# Tuning a minibinder against the toxin RelE

The target is the addiction module toxin RelE, from unclassified Acidobacteriota.

Target sequence: MIIITEERLIEYTKQHPDAASSLLRWGALVRAAKWRNVADTRRTFSHADPVGQCTIFNIKGNDYRLITGIDYGLQTVSLKHFLTHSEYNRGGWKKNC

Starting minibinder: SSAERERAANEALRAGALEMADELREELGERYRGERRFRRRINRLLDRFGREARRRPADRVAAIIRRFDRELADLIRNR

Predicted starting complex, target first:
């Protein structure tokens, strides 16, 4: 997969240093992956959660949520939001999905 | 200051990158358990990544990560 907002991944690690290894590992595995559908995505990340046009990943256990857009045809992943558990539960991110 | 915050952020990125390398060594080692030669190739890439991430200036770590990600993706696709 191609991460089309790559610089955001580095920015997120700088904003949340405790999540850096988990975010960087996520990025490495995504770039090595070739996902055709959500079932393939779940083989790489078993807790991946499709919500509308978004796919949500757990980062550093339950501490963070990474909100993405996946285009399986173009093989691209865009980074939309990186949220703490409490920010995620407020639900504001859904309007962009 | 802005420069001090940037230096601290880059050092945190280095630490995260090195921790990521340790995690990937374990995870990919398990995933490719029966592929001894391929695991050696992964481990050589991880060793080089770890050395570069430790030795280079912290402001170069983001570029080192991008190169590693490309090389790992190529290695896995071409196994």
């Amino acid at each position: 997969m191609i991460i089309i907002t790559e610089e955001r991944l580095i920015e997120y690690t700088k904003q949340h240093p405790d999540a850096a290894s988990s975010l960087l590992r996520w990025g490495a595995l995504v770039r090595a992956a070739k996902w055709r559908n959500v079932a393939d995505t779940r083989r790489t990340f078993s807790h991946a959660d499709p919500v509308g046009q978004c796919t949500i990943f757990n980062i550093k256990g339950n501490d963070y949520r990474l909100i993405t857009g996946i285009d399986y045809g173009l093989q691209t992943v865009s980074l939309k939001h990186f949220l703490t558990h409490s920010e995620y539960n407020r639900g504001g991110w859904k309007k962009n999905c | 200051s802005s420069a001090e915050r940037e230096r601290a952020a880059n050092e945190a990125l280095r630490a995260g990158a090195l921790e990521m390398a340790d995690e990937l060594r374990e995870e990919l080692g398990e995933r490719y358990r029966g592929e001894r030669r391929f695991r050696r190739r992964i481990n050589r890439l991880l060793d080089r990544f770890g050395r570069e991430a430790r030795r280079r200036p912290a402001d170069r770590v983001a570029a080192i990560i991008r190169r590693f990600d490309r090389e790992l993706a190529d290695l896995i696709r071409n196994r």

All structures and binding effects here are predictions from computer models, not measurements.

## 1. What does R77->Y do at the end of the binder's third helix?

Result: The predicted effect is negative. R77 hydrogen bonds to the backbone of target R31, whereas tyrosine rests against target K34. Binder A12 also loses contact with target P17. The ring's packing seems a poor trade for the backbone bond, and the starting design remains the current lead.

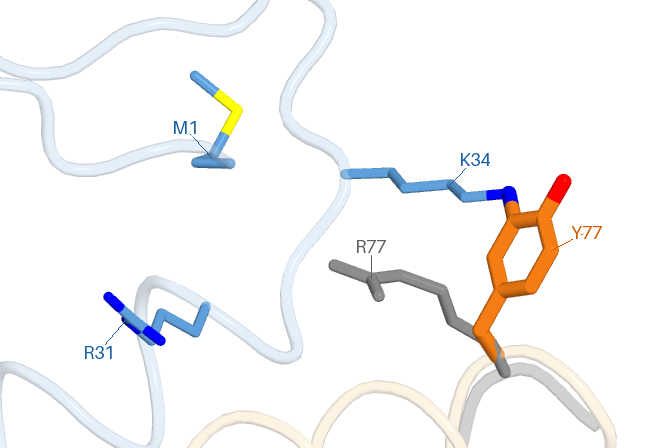
R77->Y near target R31 and K34, with the old side chain in gray, the new one in orange and target residues in blue. Dashes in these pictures mark polar contacts in a single prediction; the description keeps to bonds found in a majority of the models.

## 2. How does G16->P play out in the first helix?

Result: Predicted binding is much weaker. G16 only grazes target A20, S21 and L24, and with proline there the binder has no reliable modelled placement. Proline lacks the backbone hydrogen a helix needs, so it may distort this stretch or crowd the target.

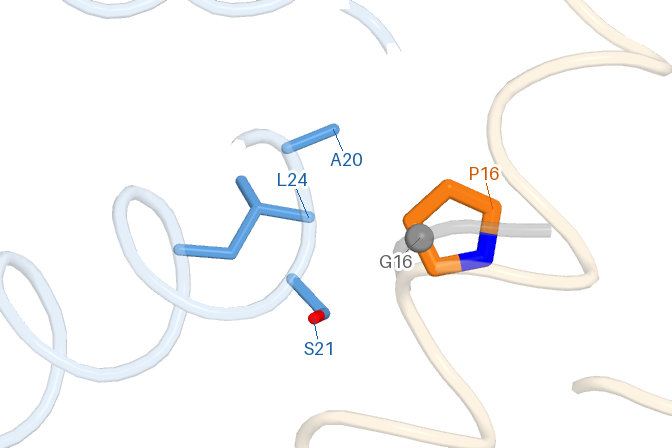
G16->P beside target A20, S21 and L24.

## 3. What happens with F68->W in the third helix?

Result: This design comes out far behind in the prediction. F68 just brushes target A28, and tryptophan packs against it more fully. That added contact doesn't explain the loss, though the larger ring might fit poorly among the binder's own helices.

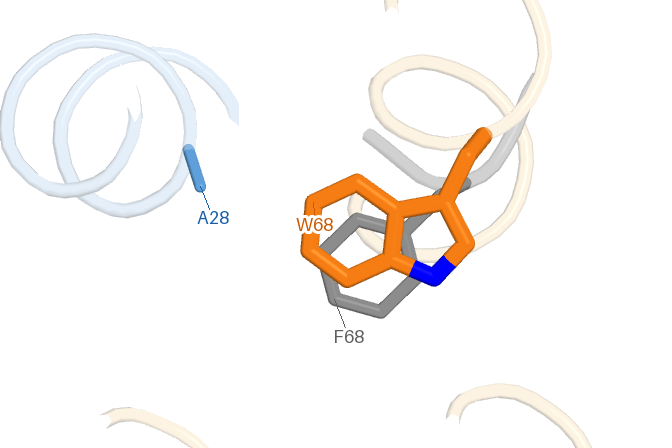
F68->W next to target A28.

## 4. What comes of reversing a charge with E6->R?

Result: Predicted binding is weaker. Binder E6, early in the first helix, forms a salt bridge with target K14, while arginine finds no lasting partner. Putting a positive charge near that lysine is a plausible cause.

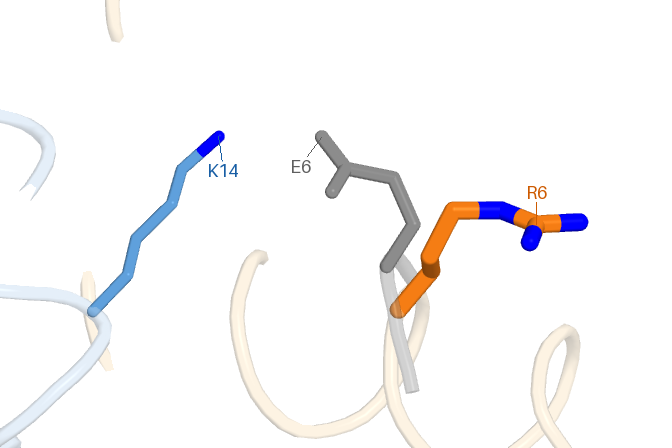
Binder E6->R near target K14.

## 5. How does the first helix respond to L24->W?

Result: The predicted effect is strongly negative. Binder L24 nestles against target R25 and L29, but the tryptophan version yields no trustworthy bound arrangement. The space probably suits a medium-sized hydrophobic side chain and cannot take a double ring.

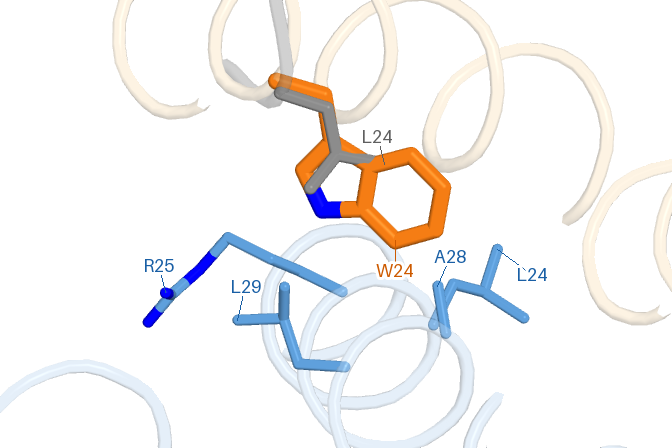
Binder L24->W overlaid on the earlier design's pose, with target L24, R25, A28 and L29.

## 6. What about R31->F, further along that helix?

Result: The design falls far behind in the prediction. Binder R31 makes only glancing contact with target L29, yet phenylalanine leaves the modelled docking uncertain. So light a contact explains little, and the arginine may matter more to the binder's own structure.

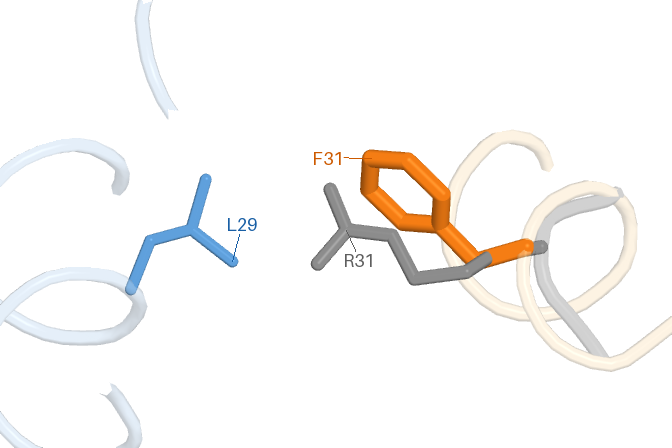
Binder R31->F placed on the earlier design's pose, near target L29.

## 7. What does a smaller side chain do in F68->V?

Result: Predicted binding is far weaker. Valine gives up the light touch on target A28, and binder L13 loses its packing on target L24. With both larger and smaller replacements faring badly, F68 may be the size needed to hold the binder's helices in position.

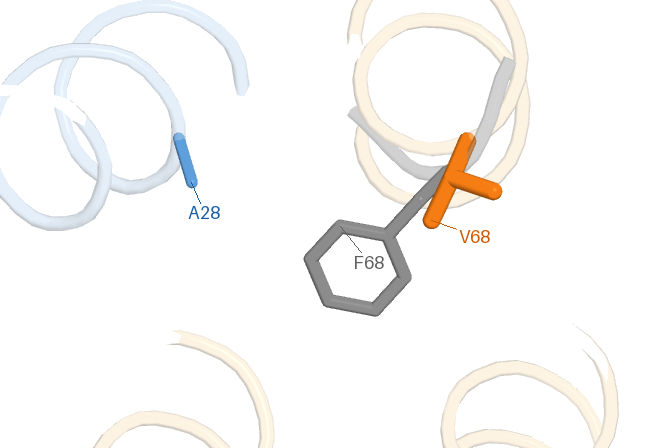
F68->V beside target A28.

## 8. How does A73->L fare in the third helix?

Result: It has a large negative predicted effect. A73 packs against target R31 and A32, whereas leucine hardly reaches R31. Binder E23 and E27 gain contacts with target R25 and L29, respectively, but binder D69 leaves target A28 and sits near the like-charged target E6. The extra bulk appears to shift a helix that alanine lets lie close.

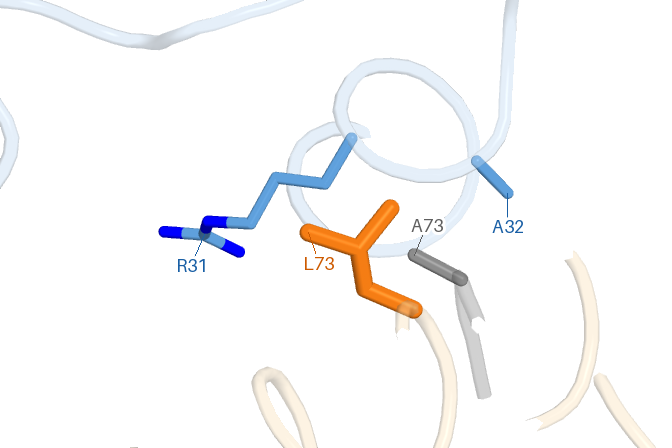
A73->L with target R31 and A32.

## 9. What follows from the charge swap R77->E?

Result: The prediction puts this design well behind. Glutamate forms a salt bridge with target K34, but the bond to target R31's backbone disappears, as does binder L13's packing on target L24. Like tyrosine, glutamate reaches the lysine without bonding to the backbone, which suggests that K34 contact alone is not enough.

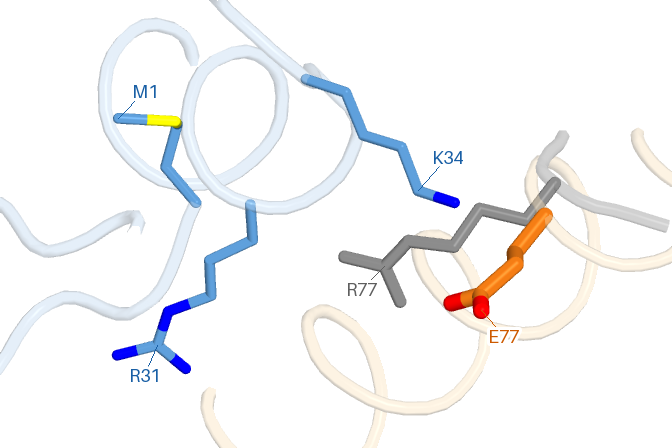
R77->E near target R31 and K34.

## 10. And what does R77->N do at the same position?

Result: Predicted binding is much stronger. Asparagine moves the backbone hydrogen bond from target R31 to A32 and also packs on target K34. Its short, neutral amide may succeed by making both kinds of contact, with no positive charge beside the target's basic residues. This design becomes the current lead.

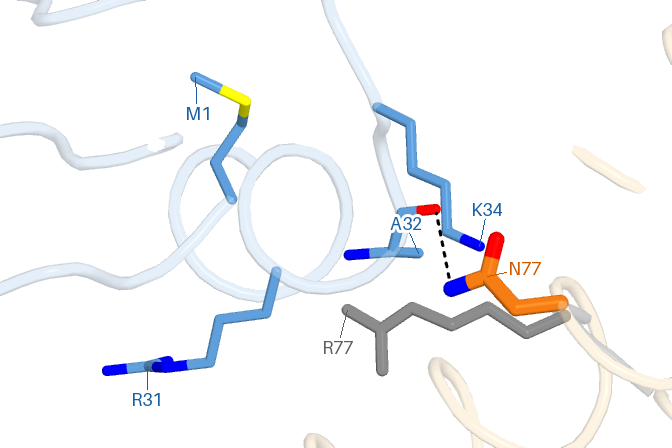
R77->N among target R31, A32 and K34.

## 11. With N77 in place, what is the effect of D69->F?

Result: The predicted effect is sharply negative. D69, in the third helix, packs on target A28 and R31 and forms a salt bridge with the latter. Phenylalanine extends the packing to target L9 and L24, and binder R66 gains a salt bridge with target E7.

However, the R31 bridge is gone, binder N77 loses its backbone bond, and binder L13 leaves target L24. Those losses seem to outweigh the wider packing, and the current lead keeps D69.

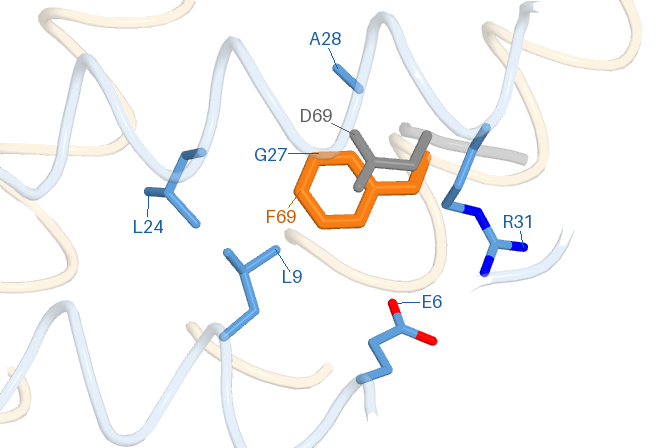
D69->F with target L9, L24, A28 and R31.

## 12. How does I65->M compare in the third helix?

Result: It lands far behind in the prediction. Both side chains pack on target L24, and binder E23 even gains a salt bridge with target R25. The contacts don't account for the drop, though flexible methionine may fill the space less snugly than branched isoleucine.

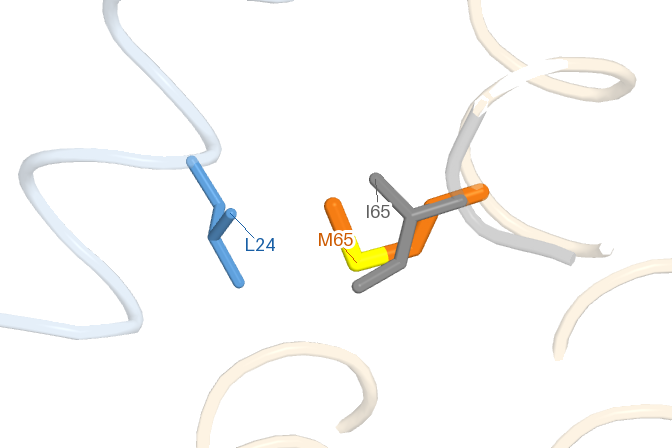
I65->M against target L24.

## 13. What does R66->F do one residue along?

Result: The predicted effect is positive. In the current lead, R66 forms a salt bridge with target E6. Phenylalanine instead packs on target E6 and I10, while binder D69 loses both its packing and its salt bridge with target R31. Covering the hydrophobic I10 may be worth more than those charge pairs, which compete with water. The current lead now carries R66->F/R77->N.

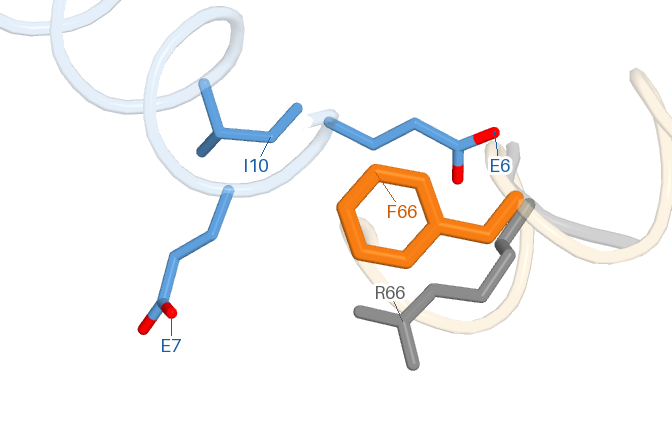
R66->F alongside target E6, E7 and I10.

## 14. What happens when E6->D shortens a side chain?

Result: Predicted binding is essentially unchanged. Aspartate at binder position 6 doesn't maintain the salt bridge with target K14, and binder M20 loses contact with target S21. The bridge therefore looks dispensable here, hinting that arginine's earlier penalty came from its positive charge. The current lead keeps E6.

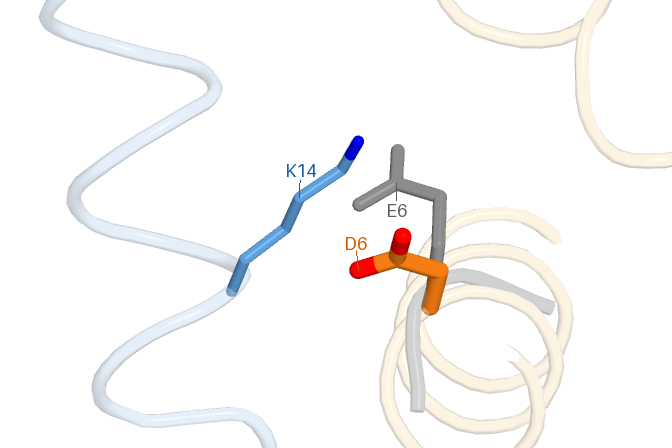
Binder E6->D near target K14.

## 15. How does D69->F fare with F66 next door?

Result: This design comes out ahead in the prediction. D69 now packs only on target A28, whereas phenylalanine spreads across target L9, L24, G27, A28 and R31. Binder L13 again leaves target L24, but N77 keeps its backbone bond.

Only position 66 distinguishes this design from design 11. With F66 present, D69 has no salt bridge left to sacrifice, and the two rings may form a continuous hydrophobic surface. The current lead becomes R66->F/D69->F/R77->N.

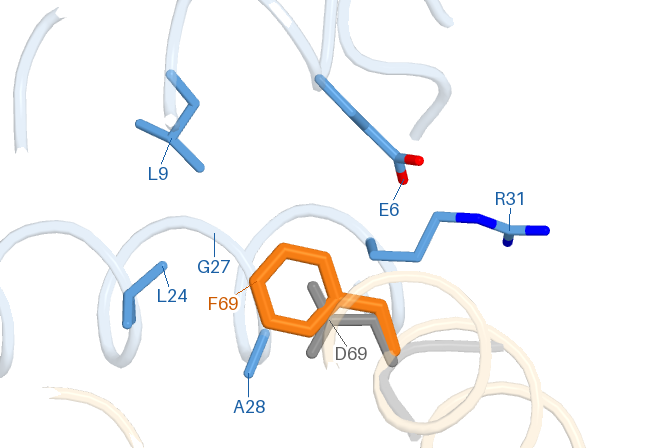
D69->F amid target L9, L24, G27, A28 and R31.

## 16. What does F69->R do to the current lead?

Result: Predicted binding is substantially weaker. Arginine still packs on target G27, A28 and R31, adds packing and a salt bridge with target E6, and lets binder L13 return to target L24. But position 69 no longer reaches target L9 or L24. Losing that hydrophobic cover, with a positive charge now beside target R31, probably costs more than the bridge repays.

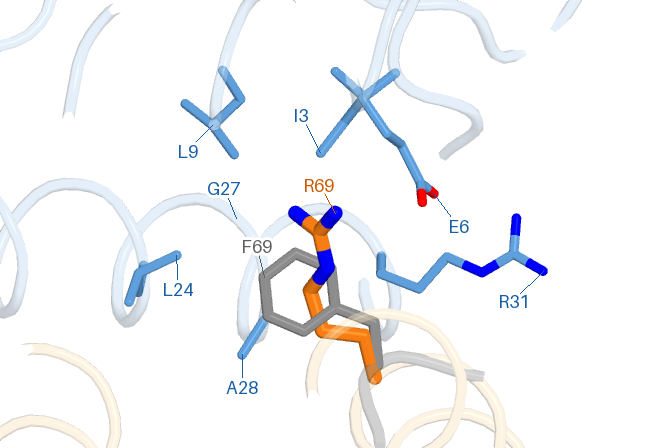
F69->R with target E6, L9, L24, G27, A28 and R31.

## What this target wants from a binder

The best design overall is R66->F/D69->F/R77->N, from design 15. It has a confidently modelled interface and comes out far ahead of the start in the prediction.

Final sequence: SSAERERAANEALRAGALEMADELREELGERYRGERRFRRRINRLLDRFGREARRRPADRVAAIIFRFFRELADLINNR

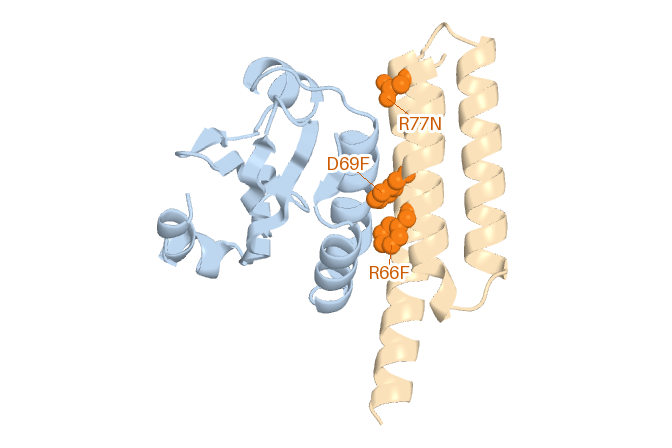
The final complex, with the target in pale blue, the binder in pale orange and side chains that differ from the start as orange spheres.

The predictions favor hydrophobic coverage from the binder's third helix. F66 and A62 lie against target I10, I65 meets target L24, and F69 spans the patch around target L9, L24 and A28. The ring at 69 helps only once F66 is present. Further along, the models prefer a small alanine at 73, against target R31 and A32, and asparagine at 77, bonded to target A32's backbone.

The first helix supplies the rest. Binder L13, M20 and L24 pack on target I10, L24 and L29, respectively. Binder N10 and E23 hydrogen bond to target K14 and S21, and binder E27 pairs with target R25. Of these binder positions, only 24 is tested, and there leucine is preferred to tryptophan.

The predictions also favor retaining binder G16, R31, I65 and F68, and they argue against leucine at 73 or arginine at 6 or 69. A new salt bridge alone is a poor guide: the changes that create one at 69 or 77 both weaken predicted binding, apparently at the expense of hydrophobic packing or a backbone hydrogen bond.